# Shaping a minibinder against RimM

The starting design is a 64-residue helical minibinder that lays its first two helices and its N-terminal loop against ribosome maturation factor RimM from Bacteroidota.

Target sequence: MASLRLENCVRIGYFQRTHGIEGTLVLDFSPEWGLSLASTTILILEINGLPVPWFIAEYGIRITSANTALVDLEWIEDDASAQKLCGLKVFLEKKEVIPAGKDQNYGTYEGFTIVDEQDEPVGLIIAENDYSGNFVFSVKTKKGTILVPYHPDLLIKADARQKKLTMQLPPGLVGI

Starting design: MSLENLTEEEAEEIVESMVRRFKERFGLDDEEIKEIFIAVQIALSLFSPILQEVVRRYFRERFR

The predicted pose of the binder on its target:
């Protein structure tokens, strides 16, 4: 019996339309899921009544507003293929949802460098954003600007003197 | 790599990778994964003829 079931997922939105000609989709999503969306590497699509996992391409989530994101899915690289996904309901696994923290500290980390658990540099924090209680850093990397979720449980160490933030990073968030 | 412009070798790599990732990440068995591939093809018609044949061959070997 499959461990993946729609009853163990939460609906976050749907693919509204395509964007461009290279397979990008516009996801219309409920704002409370912004942090989870920014952190996930997989979307669950309801197709013919089944929960179908679909992996997100590298840097394939770009949140553009409180309820809109540009999404690049693995294997979906042209407009014709992307058009076929329009209208599909989009879910996240409940176990992968990141709860919005009531006590998150997200005020003063602009200018800090994020490093991972191995002290490897990720990028420079250039902005801090609140997406309906879902706190996210905009981080400048060699490959462009990415969104890095912030929750106190992900923070290992903050060093204000060195302006360095050591964080536990979700899998697949950044091509480190 | 796109689902519509695949060599046979590329299609085999995709199927093997996706099956492995479904099993490792979600604990799905071969029957469940086959159902997913069928549902995607029936509902969305995403797979090229080469990819469809590779999927069919993959699961024929696992079930008989």
């Amino acid at each position: 019996m499959a461990s993946l079931r729609l009853e163990n997922c939460v609906r976050i939105g749907y693919f509204q339309r395509t964007h461009g000609i290279e397979g990008t989709l516009v996801l219309d999503f409920s704002p409370e899921w912004g942090l989870s969306l920014a952190s996930t590497t997989i979307l669950i699509l309801e197709i013919n009544g089944l929960p179908v996992p679909w992996f997100i391409a590298e840097y394939g989530i770009r949140i553009t507003s409180a309820n809109t994101a540009l999404v690049d899915l693995e294997w979906i690289e042209d407009d014709a293929s992307a058009q076929k996904l329009c209208g599909l309901k989009v879910f996240l696994e409940k176990k992968e949802v990141i709860p919005a923290g009531k006590d998150q500290n997200y005020g003063t980390y602009e200018g800090f460098t994020i490093v991972d658990e191995q002290d490897e540099p990720v990028g420079l924090i250039i902005a801090e954003n609140d997406y309906s209680g879902n706190f996210v850093f905009s981080v400048k990397t060699k490959k462009g600007t990415i969104l890095v979720p912030y929750h106190p449980d992900l923070l290992i160490k903050a060093d204000a003197r060195q302006k360095k933030l050591t964080m536990q990073l979700p899998p697949g968030l950044v091509g480190i | 790599m796109s689902l519509e412009n695949l060599t046979e070798e590329e299609a085999e790599e995709i199927v093997e990778s996706m099956v492995r990732r479904f099993k490792e990440r979600f604990g799905l068995d071969d029957e469940e994964i086959k159902e997913i591939f069928i549902a995607v093809q029936i509902a969305l018609s995403l797979f090229s003829p080469i990819l469809q044949e590779v999927v069919r061959r993959y699961f024929r070997e696992r079930f008989r």

The binder's first helix lies along RimM's Pro53, Phe55 and Trp75, while its second crosses Val52 and Trp54 toward Lys84. All structures and changes in binding described here come from computation, not measurement. Each variant is built from and compared with the template, the best design so far.

## Leu3Val + Glu35Leu

What follows from shortening binder Leu3 and making Glu35 nonpolar?

Result: The variant ranks lower. Leu3 rests against the target's Trp75, which valine only grazes, while position 35 just brushes target Leu50 either way. Lost reach at position 3 is the likelier cause.

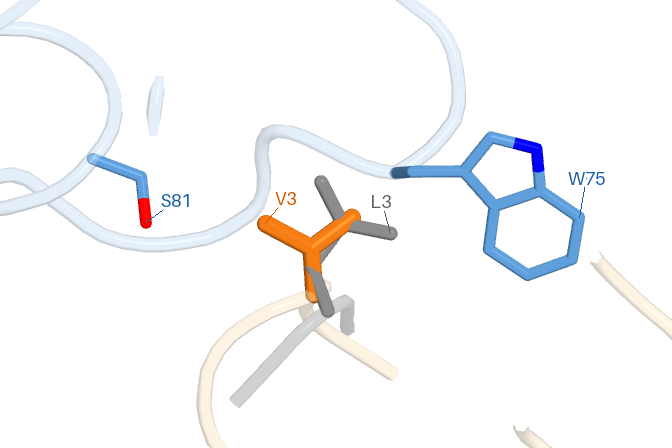
Leu3Val near target Trp75 and Ser81, with the old side chain gray, the new one orange and target residues blue. Throughout, dashed lines are the polar contacts of just the one model drawn; the discussion ignores those that don't recur across predictions.

## Ile36Leu + Leu46Met

How do two hydrophobic exchanges in the second helix fare?

Result: This pair ranks higher and becomes the template. The binder shifts, and position 36 moves from target Val52 to Leu4 and Pro53. Leu46 lay among target Trp54, Ile76, Ser81 and Lys84; flexible methionine meets Ile47 and Lys84, with a backbone hydrogen bond to the latter.

Elsewhere, binder Leu3, Ala39 and Ala43 gain target Trp54, Leu50 and Val52, respectively, while binder Met1, Met18 and Phe26 lose Trp75, Phe55 and Ile44. The new seating may explain the gain, but neither replacement can be credited alone.

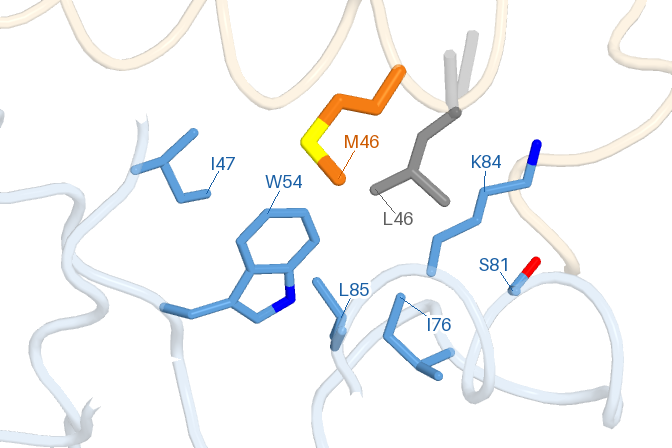
Leu46Met among target Ile47, Trp54, Ile76, Ser81, Lys84 and Leu85.

## Ile14Val + Phe63Leu

Does trimming two hydrophobic binder residues matter?

Result: The ranking is about level, and the template stays. Valine at 14 keeps isoleucine's contact with target Trp75, so the extra carbon seems dispensable. Position 63, in the third helix, has no lasting contact in either form.

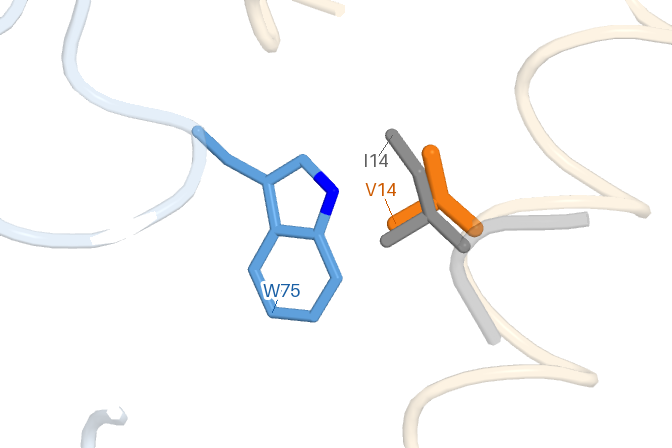
Ile14Val beside target Trp75.

## Leu3Glu + Glu4Ser

What happens with glutamate and serine in the binder's opening loop?

Result: The design ranks far lower. Leu3 lay against target Trp54 and Trp75, with a backbone hydrogen bond to Trp75, and Glu4 formed a salt bridge with target Lys84. Neither new residue holds on, and binder Met18 also loses Trp75. Glutamate probably suits this aromatic patch poorly.

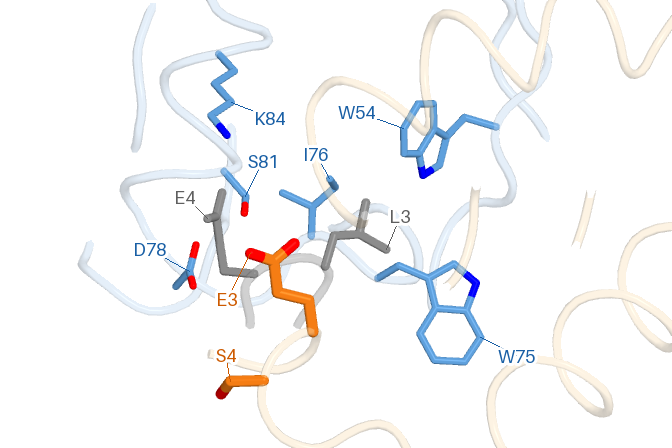
Leu3Glu + Glu4Ser near target Trp54, Trp75, Asp78 and Lys84.

## Phe26Lys + Glu32Gly

Can lysine stand in for the binder's Phe26, with glycine at 32?

Result: This variant ranks far below the template. The ring touched target Leu4, Ile42, Pro53 and Glu93; lysine keeps none of these, and binder Leu36 and Ala39 lose contacts too. A charge likely fits this mostly nonpolar site badly. Glycine gives up only faint contact with target Met1 and Ser3, though it may loosen the helix.

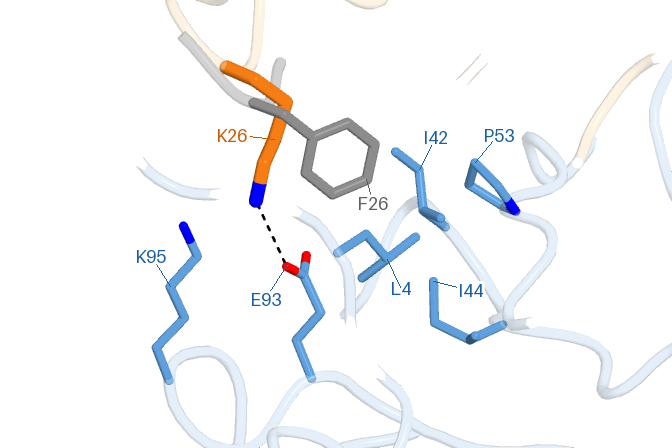
Phe26Lys near target Leu4, Ile42, Pro53 and Glu93.

## Arg21Ile + Glu35Tyr

What if binder positions 21 and 35 both lose their charge?

Result: The pair ranks much lower, and its placement on RimM is uncertain. In the template, Arg21 leans on target Phe55 and forms a salt bridge with Glu74, a double role isoleucine cannot fill. Glu35 has no persistent contact, making the arginine the stronger suspect.

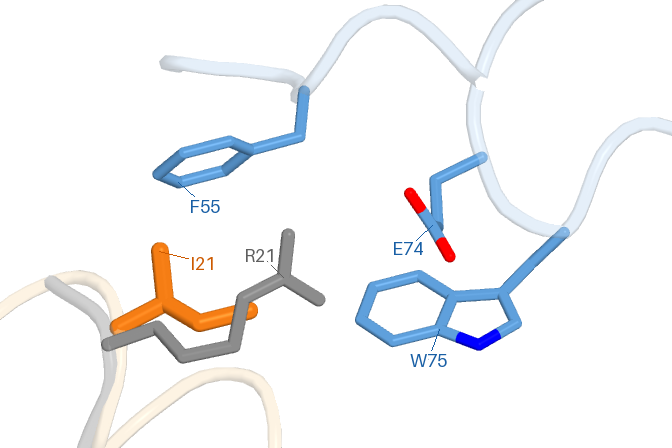
Arg21Ile with target Phe55, Glu74 and Trp75.

## Arg21Ile + Val40Asp

How does the same isoleucine fare alongside aspartate at binder position 40?

Result: It ranks far lower, again without a reliable placement. Val40 lightly touched target Val52 and Pro53, nonpolar neighbors that offer aspartate no partner. The shared loss of Arg21 points to its importance, although neither variant isolates it.

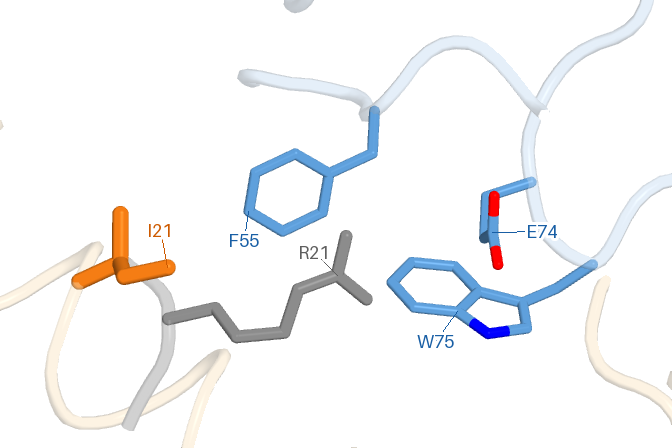
Arg21Ile near target Phe55, Glu74 and Trp75.

## Leu44Glu + Phe47Tyr

What does added polarity do at the end of the binder's second helix?

Result: The variant ranks much lower, with no dependable binding arrangement. Leu44 only skimmed target Trp54, but Phe47 sits among Trp54, Ile76, Ser81, Lys84 and Leu85, largely the site Leu46 first occupied. A hydroxyl may crowd that pocket, or the nearby charge may be unwelcome.

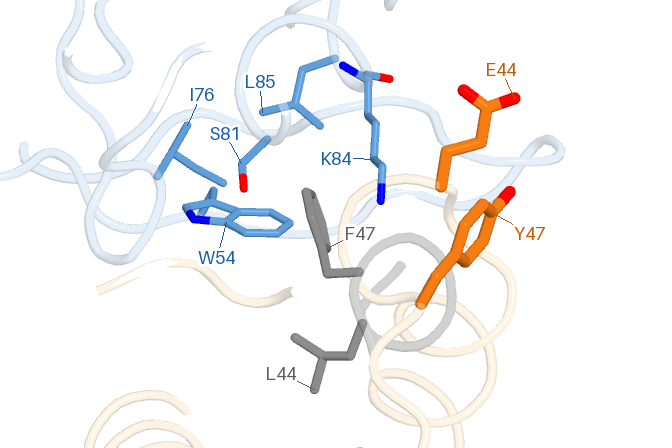
Leu44Glu + Phe47Tyr around target Trp54, Ile76, Ser81, Lys84 and Leu85.

## Glu4Gln + Leu36Pro

What comes of an amide at binder position 4 and proline at 36?

Result: Together they rank lower. Glutamine trades the salt bridge with target Lys84 for a hydrogen bond to Ser81. Position 36 leaves target Leu4 and Pro53 for Met1, and proline may distort its helix. Binder Arg25 and Val40 gain contacts, apparently too little to compensate, while Phe26 loses target Glu93.

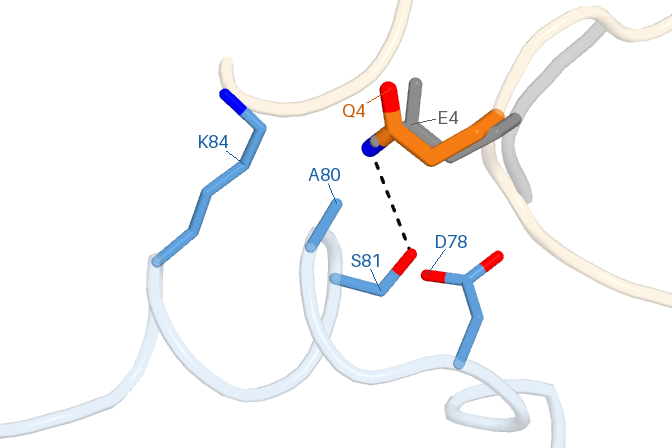
Glu4Gln near target Asp78, Ala80, Ser81 and Lys84.

## Glu4Ala + Met18Tyr

How does the binder respond to a smaller residue at 4 and a larger one at 18?

Result: It ranks below the template. Alanine loses the bridge to target Lys84. Tyrosine keeps methionine's contact with target Trp75, adds Phe55 and hydrogen-bonds to Glu74 and Trp75, while binder Met1 regains Trp75. The lost bridge may outweigh these additions, or tyrosine may carry a hidden cost.

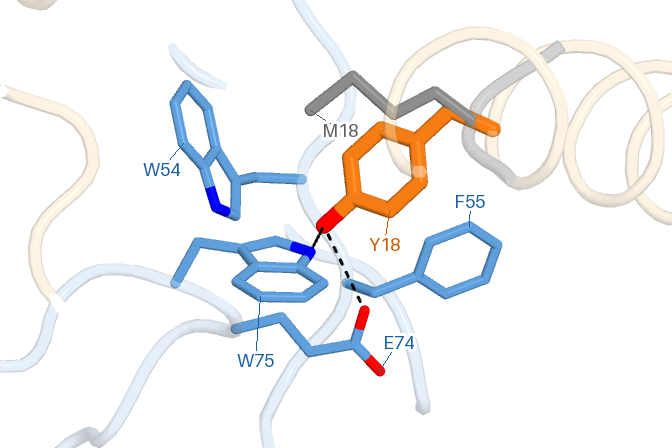
Met18Tyr among target Trp54, Phe55, Glu74 and Trp75.

## Glu4Asp + Ala39Ile

What is the effect of a shorter acid at binder position 4 and more bulk at 39?

Result: The ranking is far lower. Aspartate loses the bridge to target Lys84 and sits near Asp78, where like charges should repel. Isoleucine touches target Leu50 as alanine did, but may wedge the helix away: binder Leu36 loses target Leu4, although Leu44 gains Trp54.

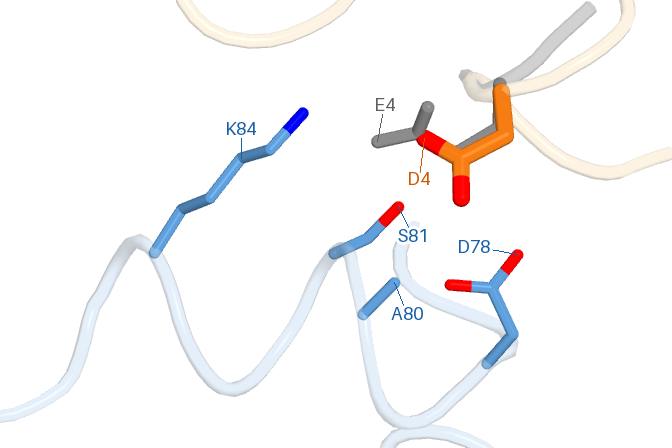
Glu4Asp near target Asp78, Ala80, Ser81 and Lys84.

## Phe22His + Leu28Arg

Can histidine replace the binder's Phe22, with arginine at 28?

Result: This design ranks much lower. Histidine retains the contacts with target Pro53 and Phe55 and adds a hydrogen bond to Pro53's backbone, yet a polar ring may cover this surface less well. Binder Arg25 gains target Phe55, while Leu3 loses Trp54 and Phe26 loses Glu93. Position 28 stays off the target, so any effect there is probably indirect.

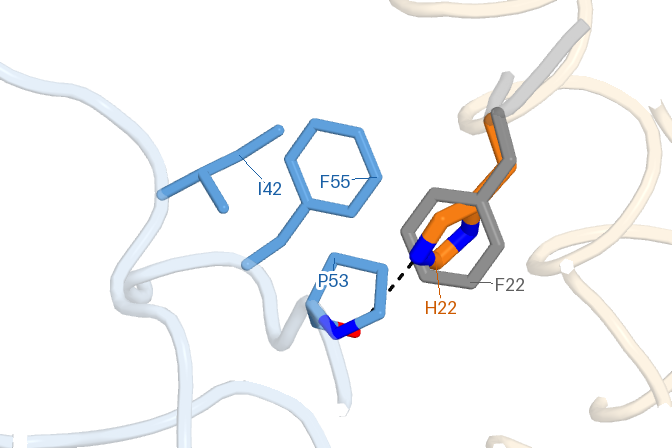
Phe22His beside target Ile42, Pro53 and Phe55.

## Ile14Val + Ile42Thr

What happens when valine at binder position 14 is joined by threonine at 42?

Result: The combination ranks far lower. Val14 still meets target Trp75 and was tolerated earlier, which implicates threonine. Binder Ile42 brushed target Ile47, Asn48 and Leu50, whereas threonine settles against Ile47. The contacts do not explain so large a drop.

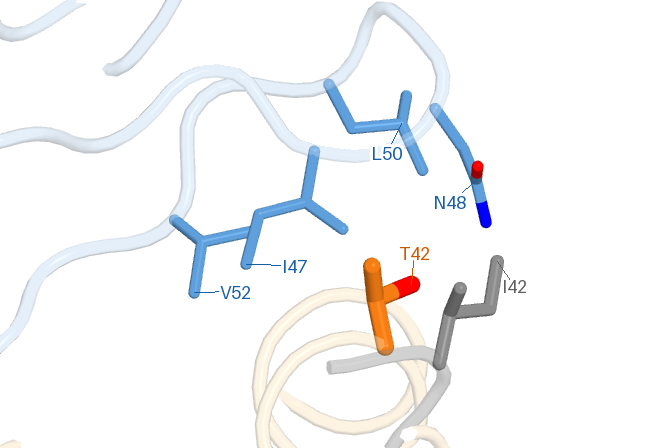
Ile42Thr near target Ile47, Asn48, Leu50 and Val52.

## Met18Ile + Glu35Trp

How do a branched residue at binder position 18 and tryptophan at 35 perform?

Result: They rank far beneath the template. Methionine lay against target Trp75, which the shorter, stiffer isoleucine hardly reaches, a plausible cost. Tryptophan, like the glutamate before it, finds no stable partner on RimM.

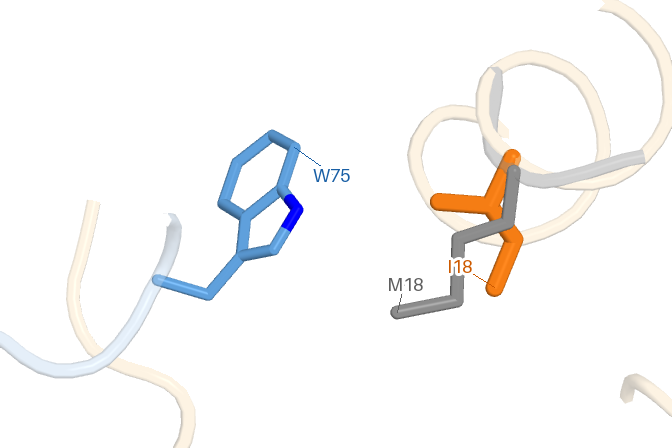
Met18Ile beside target Trp75.

## Glu4Pro + Phe22Glu

What follows from proline at binder position 4 and an acid at 22?

Result: The variant ranks much lower. Proline exchanges the bridge to target Lys84 for contact with Asp78. Glu22 still lies against target Pro53 and Phe55, but burying a charge there is likely costly, in keeping with the histidine variant.

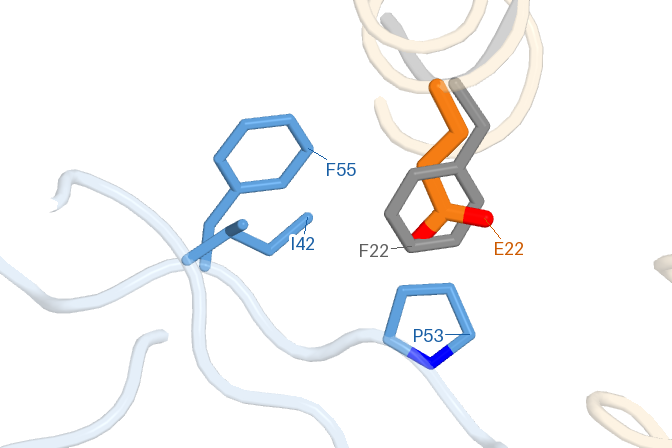
Phe22Glu beside target Ile42, Pro53 and Phe55.

## Ser17Asn + Phe26Thr

What do asparagine and threonine do in the binder's first helix?

Result: The pair ranks far lower. Position 17 skims target Trp75 either way, but threonine abandons Phe26's site around target Leu4, Ile42, Pro53 and Glu93 and only grazes Phe55. Binder Arg21 and Phe22 gain target Trp75 as Ile14 loses it, suggesting that the helix slips without its ring.

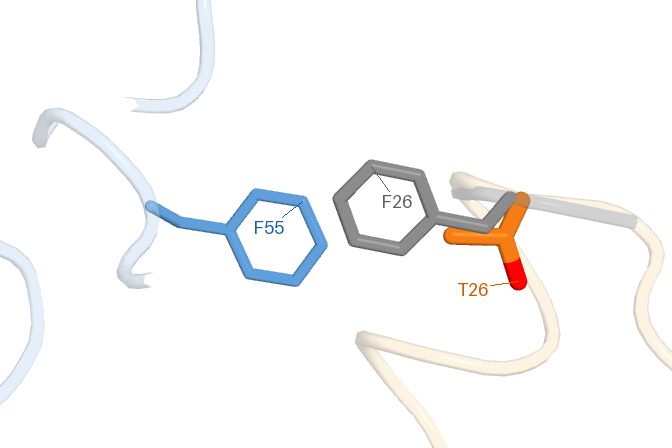
Phe26Thr near target Phe55, with the old binder laid onto the new pose.

## Met18Tyr + Glu35Val

How does tyrosine at binder position 18 fare with Glu4 intact and valine at 35?

Result: This variant ranks far lower. Tyrosine again adds target Phe55 and hydrogen bonds to Glu74 and Trp75, while valine gains target Ala2. These contacts do not account for the fall. Every variant replacing Glu35 has ranked lower, so it may matter in an unseen way, though it is never changed alone.

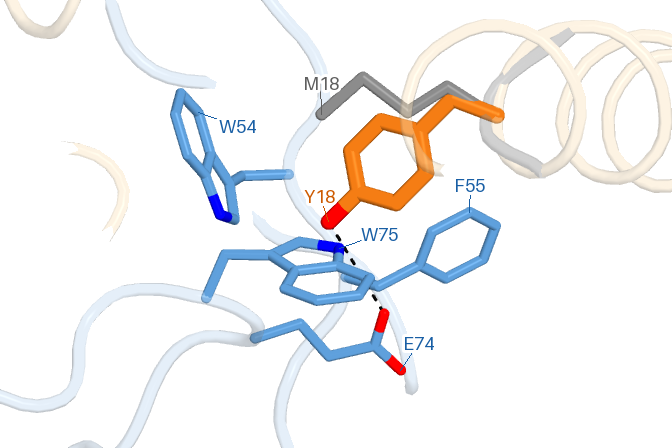
Met18Tyr with target Trp54, Phe55, Glu74 and Trp75.

## Glu4Leu + Ala39Gly

What comes of leucine at binder position 4 and glycine at 39?

Result: The design ranks higher and becomes the template, keeping Leu36 and Met46. Leucine gives up the bridge to target Lys84 and rests on Ala80, so nonpolar contact may substitute for an exposed ion pair. Glycine only brushes target Leu50 and Val52, where alanine pressed on Leu50, perhaps easing the fit. Either replacement, or both, could be responsible.

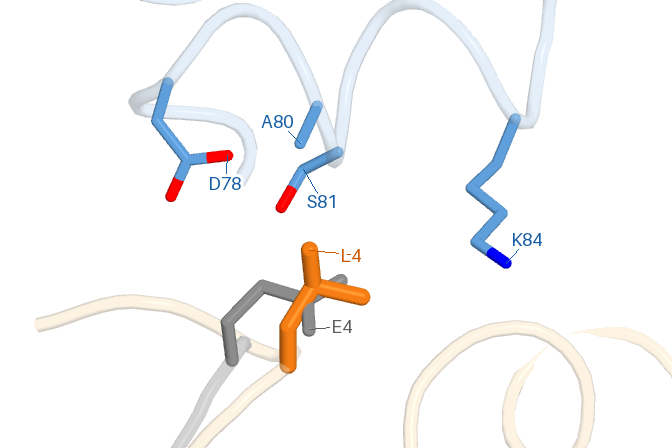
Glu4Leu near target Asp78, Ala80, Ser81 and Lys84.

## Ile14Phe + Phe26Lys

Can a ring at binder position 14 offset lysine at 26?

Result: The variant ranks far lower. Phe14 touches target Trp75 as isoleucine did, but lysine again forfeits all of Phe26's contacts. Binder Leu3 loses target Trp75, Arg25 its bridge to Glu93, and Leu36 moves from target Leu4 to Met1. The repeated pattern suggests that Phe26 steadies its neighbors.

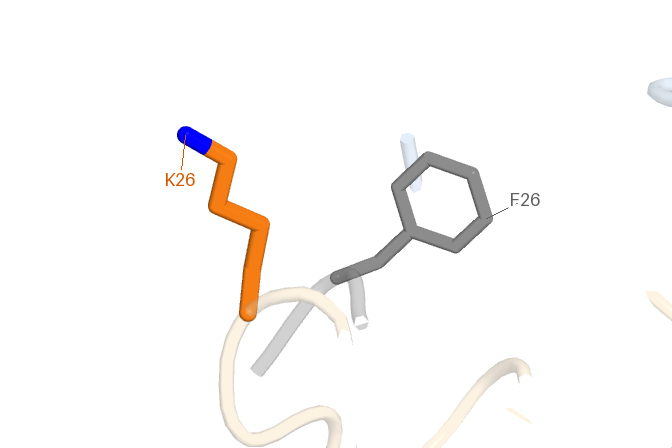
Phe26Lys, with the old binder laid onto the new pose and no target residue close enough to draw.

## The resulting design

The best design carries Glu4Leu + Ile36Leu + Ala39Gly + Leu46Met. It ranks higher than the start, and its interface is predicted with confidence.

Final design: MSLLNLTEEEAEEIVESMVRRFKERFGLDDEEIKELFIGVQIALSMFSPILQEVVRRYFRERFR

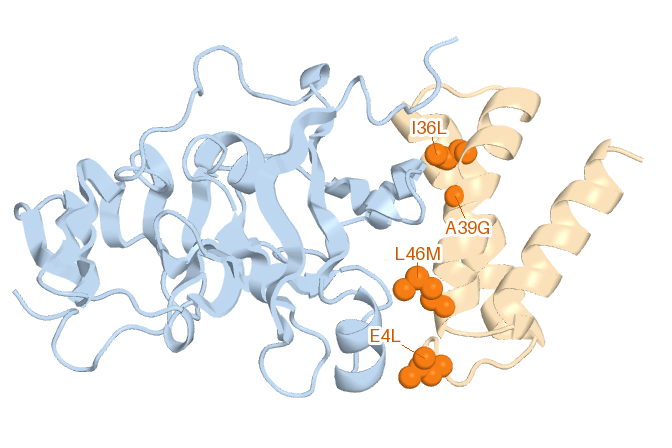
The final complex, with the target pale blue, the binder pale orange and side chains that differ from the start as orange spheres.

## What RimM asks of a binder

The predictions favor nonpolar coverage in three areas, though paired replacements leave individual contributions uncertain. Binder Phe22 and Phe26 cover target Leu4, Ile42, Pro53 and Phe55, helped by Leu36. Binder Leu3, Met18 and isoleucine or valine at 14 surround target Trp75. Binder Phe47 fills the pocket between target Trp54, Ile76 and Leu85, with Met46 alongside.

At the edges, the favored design keeps Arg21 paired with target Glu74, and Arg25 with Glu93 and Glu96. It combines leucine at 4, against target Ala80, with glycine at 39.

The predictions disfavor polar or charged residues at binder positions 22 and 26, shorter or acidic ones at 3, aspartate near target Asp78 and proline at 36. Met18, Glu35 and Ile42 of the binder are safest left alone, and extra hydrogen bonds do not by themselves promise stronger predicted binding.